# Side-chain requirements for a minibinder against a DUF4276 family protein

This site on a DUF4276 family protein posed a problem of mixed chemistry. Aromatic and aliphatic side chains lay beside polar groups and lysines, and covering such a surface means displacing water from both kinds of residue. A helical minibinder of 69 residues was varied against it, one mutation at a time. Each candidate was compared with the parent sequence, the best design at that point. All structures and changes in binding were computed rather than measured.

Target sequence: MGYKLLFILIEGNDDERFFKGVVESSFQERYSAIQFWKYADKNKKVRANFIKSINAMKADYICIGDIDDFPCITARKEKITDGFDKQITVDRIAIVIKEIEGWYLAGLDETASKMLGINKKIKTTDNVIKEHFNQLIPRGMPRSVFMRKILENYDVGVAEGKNKSFGYFRDKWMNDRNKARN

Starting binder sequence: QRRRLTREEDELDDSDLDVIFMILGIDDPEYQRRLKRVAKRHGLVEEAIEKYAEGPRKGKKFLRKLAKQ

Here is the predicted structure of the unmutated complex.
Amino acid sequence: MGYKLLFILIEGNDDERFFKGVVESSFQERYSAIQFWKYADKNKKVRANFIKSINAMKADYICIGDIDDFPCITARKEKITDGFDKQITVDRIAIVIKEIEGWYLAGLDETASKMLGINKKIKTTDNVIKEHFNQLIPRGMPRSVFMRKILENYDVGVAEGKNKSFGYFRDKWMNDRNKARN
Amino acid sequence: QRRRLTREEDELDDSDLDVIFMILGIDDPEYQRRLKRVAKRHGLVEEAIEKYAEGPRKGKKFLRKLAKQ
């Protein structure tokens, strides 16, 4: 395999932590290096130039964005491309529904949930937003500590059953379904 | 004579070099500024990209040579 780079473009620290903890290892056979770039605090010109630069280096990228208040994935992807001055390709955009916090929670089975003080049975995280997530944080535990503890106990197979957008992401991007359970 | 860059060209050159610095783990701001200045002065930013695209060893070798100028 020749030298190949993947850039994962993420909105902020919570996204970066999630992708490093859950997703990065699934790319290590296909890519020589994986780099993360936070785009939320960048203006359109900076974002566009970054895409031009990584294209000039013949690197691949995946841009991560949440659905926000958009009615469908297609509309949201078009809005994201506008934010990169149309330099980004829509087929390299992955949409989180509703927010990254739902992807965090999706990976907790019943044992891991109880260990983190979550006694509510959560069957789906498709509608979880930050407010719902924050209400689950044990009293006195910093939010970032809670998020890291979730990732320490994360099960990707459980997650795909609890969050549809994560399941779609796993199918399209992670290429880790080769291990048959049965 | 020195080639004068437009603001847009200068900003893209900065982006190109910042990406390379990120990949190569070059974190020293003074070193980064020196490399940017030399590469832009000699019109070598595009060549740095091309050398890195051929492989990280070639990119690193090119930057080391550039730093000696």

## 1. E to T at position 11

With E to T at position 11, predicted binding was much weaker than for the parent sequence. In the binder's first helix, E11 had formed a salt bridge with target K45, whereas the candidate could not be placed reliably. Loss of the charge and threonine's poor helix propensity probably both contributed.

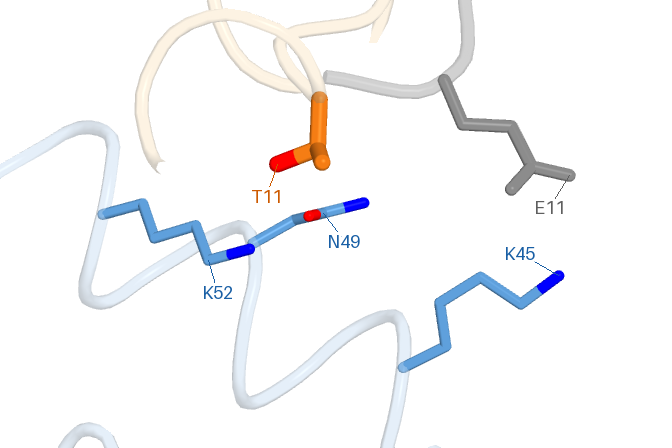
E to T at position 11, overlaid on the parent pose, with the old side chain gray, the new one orange, and target K45, N49 and K52 blue. Each close-up shows one of several predicted models, with close polar atoms joined by dashes; a bond that most other predictions lack is treated as absent in the text.

## 2. A to R at position 53

The sequence containing A to R at position 53 was predicted to bind more tightly. Alanine in the third helix had only grazed target M57, while arginine lay against both M57 and K58. The added packing apparently outweighed repulsion from the lysine, and the mutation was carried forward.

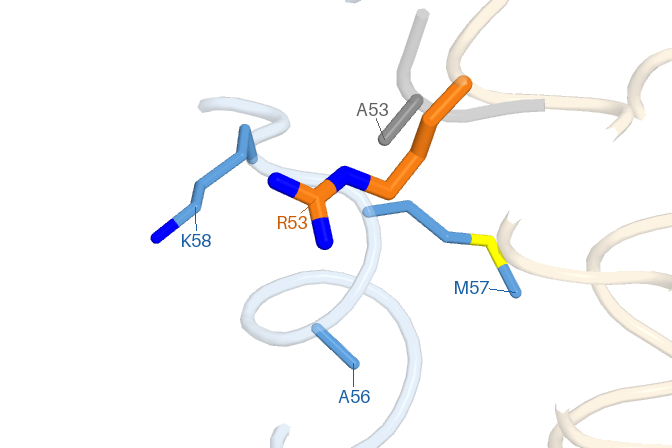
A to R at position 53, beside target A56, M57 and K58.

## 3. R to P at position 53

On this prediction, R to P at position 53 would make binding much weaker. The arginine that had covered target M57 and K58 was gone, and no dependable complex emerged. Proline lacks a backbone amide hydrogen and may have disrupted the helix.

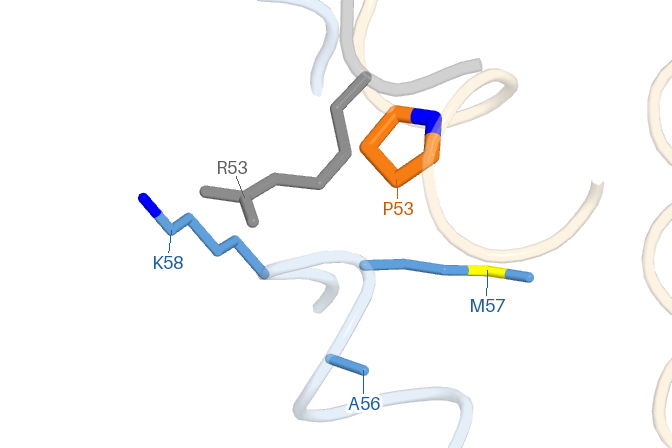
R to P at position 53, beside target A56, M57 and K58.

## 4. D to E at position 16

There was reason to expect that D to E at position 16 left binding about the same. Glutamate kept the backbone hydrogen bond to target S53 but exchanged the side-chain bond for packing, seemingly an even trade. Aspartate was retained in the first helix.

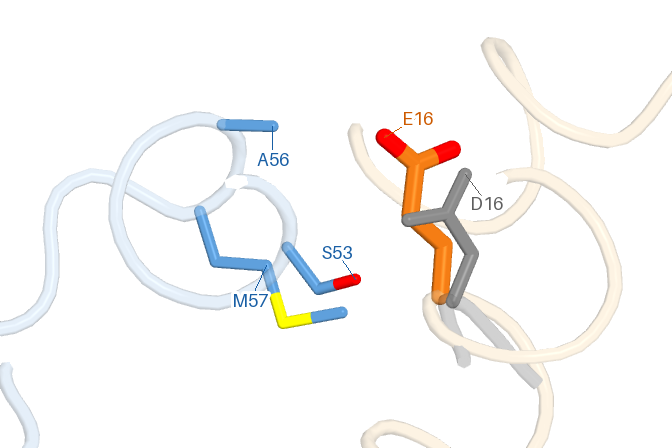
D to E at position 16, near target S53, A56 and M57.

## 5. E to S at position 11

With E to S at position 11, modelled binding was weaker. A hydrogen bond replaced the salt bridge to target K45, and binder V19 lost contact with target I54. Both hydroxyl residues thus fell short of glutamate, suggesting that its charge and reach mattered.

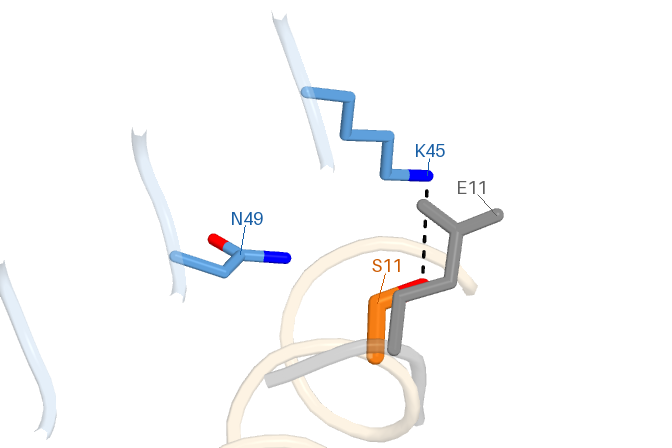
E to S at position 11, near target K45 and N49.

## 6. R to Y at position 53

The candidate containing R to Y at position 53 was predicted to bind far more loosely. It had no reliable bound arrangement, so the cause was uncertain. A rigid ring may have fitted poorly where flexible arginine had lain along target M57 and K58.

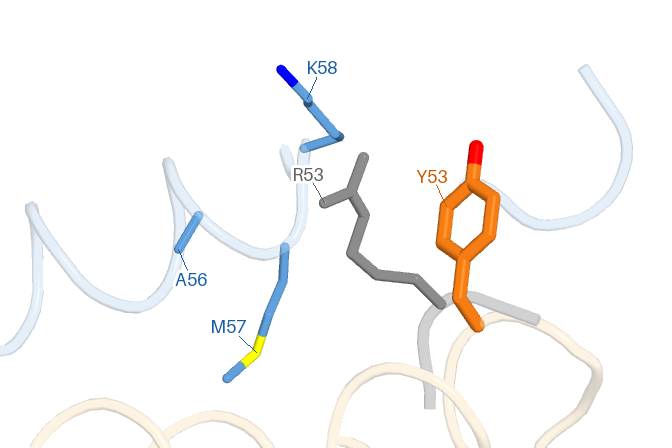
R to Y at position 53, overlaid on the parent pose beside target A56, M57 and K58.

## 7. S to L at position 15

By this calculation, S to L at position 15 would weaken binding greatly. From the first helix, serine had hydrogen-bonded to target S53 and the backbone of N49 and F50. Leucine gave no trustworthy complex, plausibly because its side chain could not form these bonds and crowded a close polar contact.

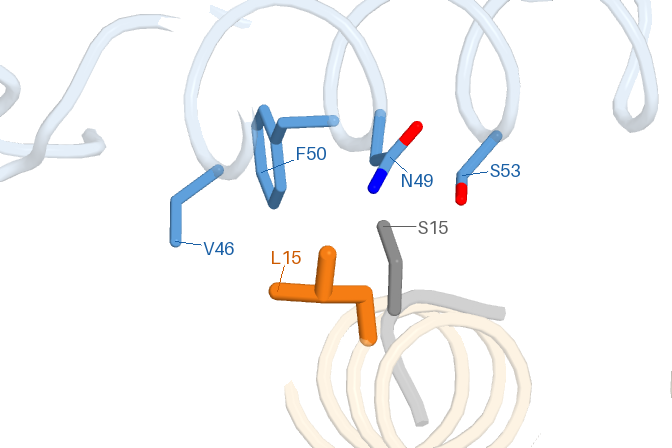
S to L at position 15, among target V46, N49, F50 and S53.

## 8. I to V at position 23

There was reason to expect that I to V at position 23 strengthened binding. This first-helix residue kept its contact with target F7 and exchanged L5 for Q35. Binder I49 also regained a contact with target A56, lost when R53 was introduced, while binder I20 drew away from target M57. The smaller side chain may have let the helices settle more favorably, and it entered the parent sequence.

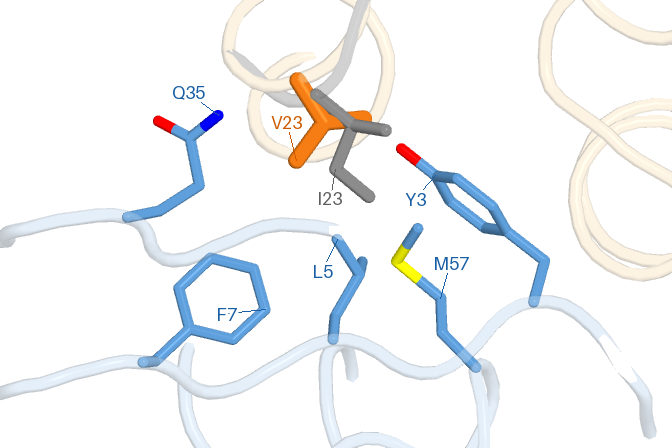
I to V at position 23, near target L5, F7, Q35 and M57.

## 9. L to Q at position 12

With L to Q at position 12, computed binding was about the same. Glutamine preserved the first helix's packing against target N49 and K52 and added hydrogen bonds to S53 and the N49 backbone. The cost of desolvating an amide may have cancelled that gain, and leucine stayed.

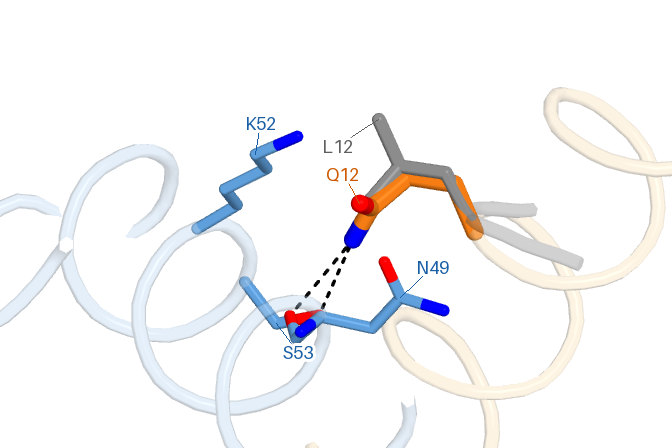
L to Q at position 12, beside target N49, K52 and S53.

## 10. V to L at position 23

The sequence containing V to L at position 23 was predicted to bind more loosely. Leucine reached target L5 as well as F7 and Q35, and binder M22 gained contact with F7, but binder V19 lost target M57. As with isoleucine, extra bulk here may have compromised the fit elsewhere.

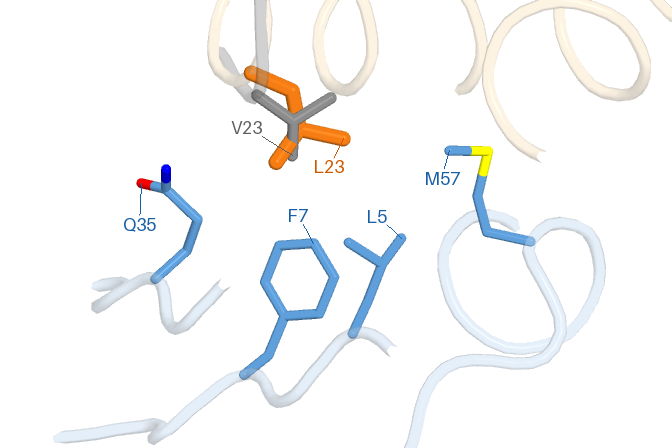
V to L at position 23, near target L5, F7, Q35 and M57.

## 11. Y to V at position 52

On this prediction, Y to V at position 52 would make binding stronger. Tyrosine in the third helix had touched target Y3, L5 and M57, of which valine kept only M57. Meanwhile, binder M22 gained target F7 and Q35, binder V23 released Q35, and binder V19 moved from target I54 to S53. Removing the ring may therefore have helped by reseating the first helix. The mutation was carried forward.

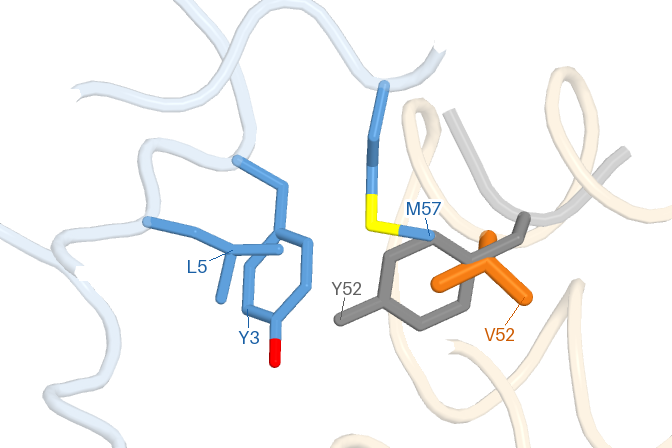
Y to V at position 52, beside target Y3, L5 and M57.

## 12. M to N at position 22

There was reason to expect that M to N at position 22 weakened binding greatly. Methionine had extended from the first helix to target F7, Q35, W37 and F50, whereas asparagine made only a hydrogen bond to the F36 backbone. A short polar group appeared unable to cover this largely aromatic patch.

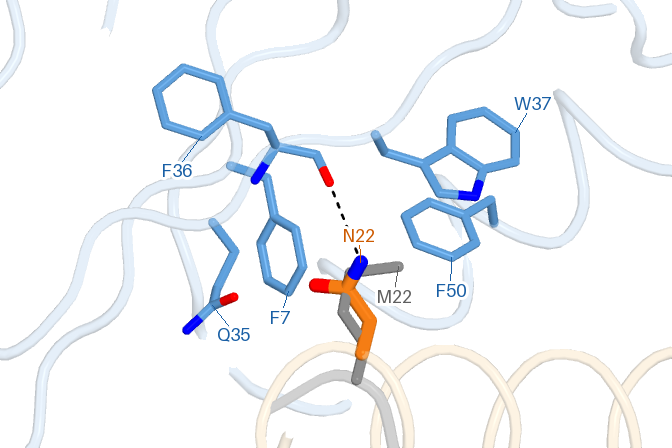
M to N at position 22, among target F7, Q35, F36, W37 and F50.

## 13. I to L at position 20

With I to L at position 20, predicted binding was essentially unchanged. Leucine rested against target M57, which isoleucine had only brushed, but its first-helix neighbor V19 lost that same contact. One interaction seemed to replace another, and isoleucine was kept.

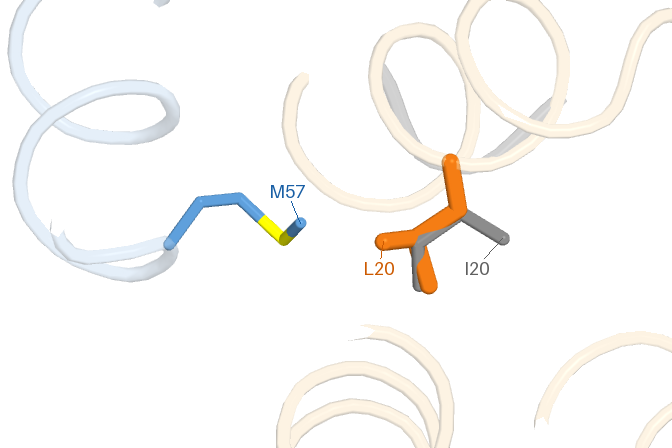
I to L at position 20, beside target M57.

## 14. P to T at position 56

The candidate containing P to T at position 56 was computed to bind more loosely. Either residue met target Y3 from the fourth helix. Elsewhere, binder V23 lost target F7, and binder M22 gained a backbone hydrogen bond to target Q35. These contacts did not clearly explain the decline.

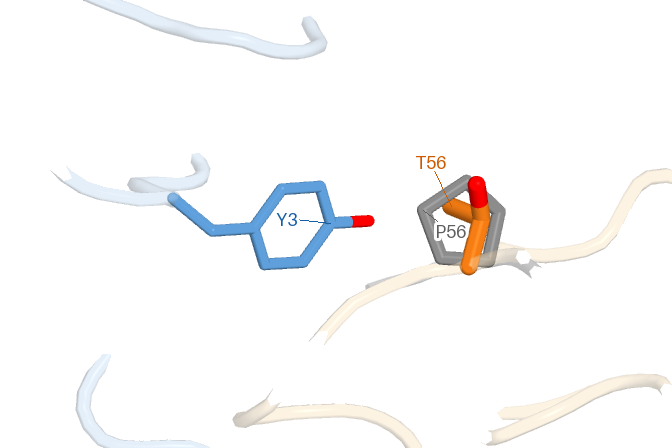
P to T at position 56, beside target Y3.

## 15. E to Q at position 54

By this calculation, E to Q at position 54 would make little difference to binding. Glutamate in the third helix had scarcely reached target Y3, and glutamine made no lasting contact. The position appeared peripheral, and the parent sequence stood.

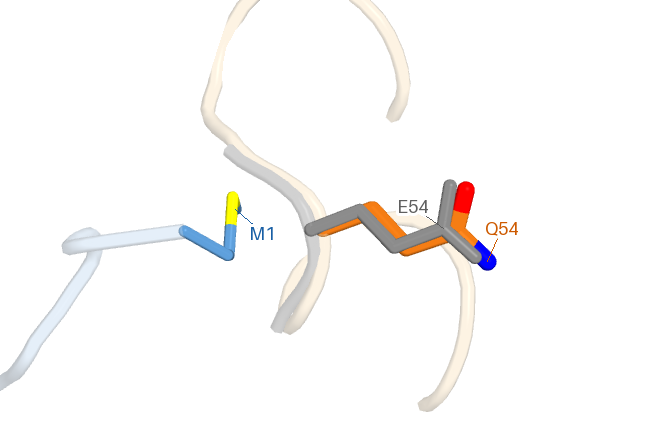
E to Q at position 54, shown with target M1.

## 16. L to T at position 12

There was reason to expect that L to T at position 12 weakened binding. Leucine had lain against target N49 and K52, while threonine only skimmed N49 and S53. Since glutamine had been tolerated, length probably mattered more here than hydrophobicity.

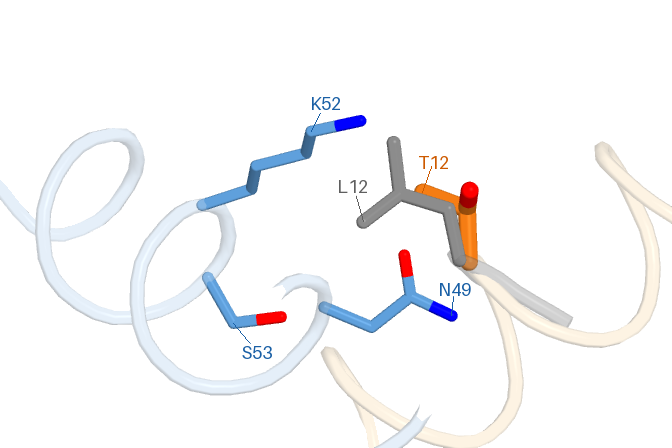
L to T at position 12, near target N49, K52 and S53.

## 17. V to R at position 52

With V to R at position 52, modelled binding was much weaker. Arginine kept target M57 and added packing and a hydrogen bond to Y3, while binder R53 gained a hydrogen bond to the target A56 backbone. These gains did not explain the result, although placing a bulky, charged group against a mostly nonpolar surface may have been costly.

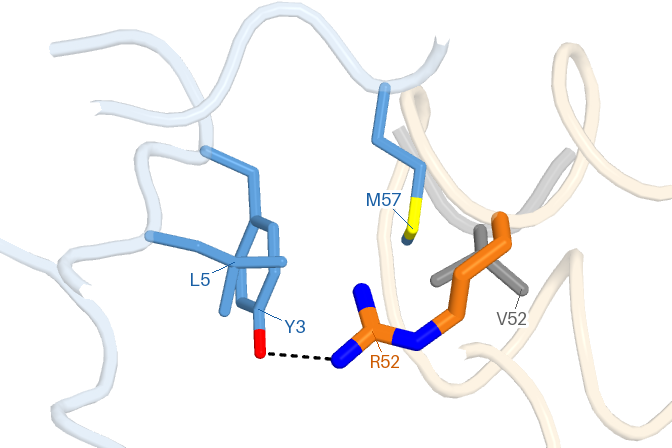
V to R at position 52, beside target Y3, L5 and M57.

## 18. P to V at position 56

The sequence containing P to V at position 56 was predicted to bind far more loosely. Proline had rested on target Y3, but the valine candidate found no well-defined placement. Together with the threonine result, this suggested that proline's constrained backbone helped to position this segment.

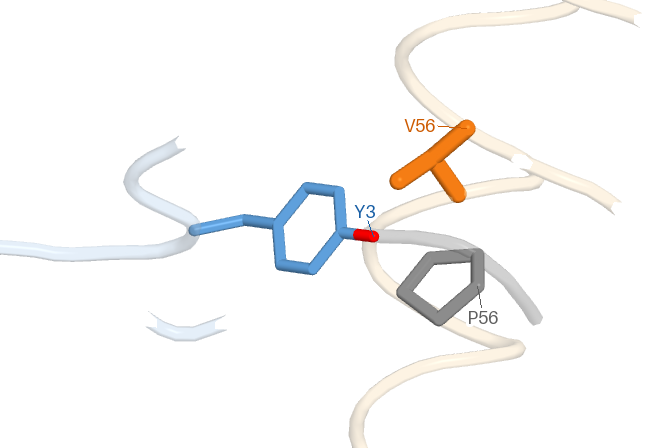
P to V at position 56, overlaid on the parent pose beside target Y3.

## The resulting design and the preferences of the site

The best design combined A to R at position 53, I to V at position 23 and Y to V at position 52. Its interface was modelled with confidence, and its predicted binding was much stronger than that of the starting binder.

Final binder sequence: QRRRLTREEDELDDSDLDVIFMVLGIDDPEYQRRLKRVAKRHGLVEEAIEKVREGPRKGKKFLRKLAKQ

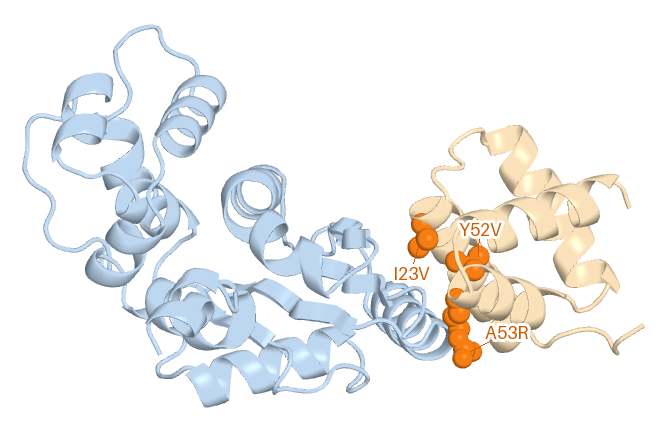
The final complex, with the target pale blue, the binder pale orange and the side chains that differ from the start as orange spheres.

Along the polar part of the site, the predictions favored glutamate at binder position 11 to pair with target K45, and a side chain as long as leucine or glutamine at 12 to reach target N49 and K52. They also favored a small hydrogen-bonding serine at 15, while either acidic residue served at 16, opposite target S53.

Across the nonpolar part, they favored methionine at binder position 22 against the target's aromatic patch, with compact valines at 23 and 52. Arginine was preferred at 53, along target M57 and K58, and proline at 56, against target Y3. Binder V19 and I49 supplied further packing but were not varied.

The predictions disfavored short neutral residues at binder positions 11 and 12, a short polar one at 22, added bulk at 15, 23 or 52, proline or tyrosine at 53, and the loss of proline at 56. Additional hydrogen bonds alone did not ensure stronger predicted binding, which appeared to depend more on how well each side chain fitted its surroundings.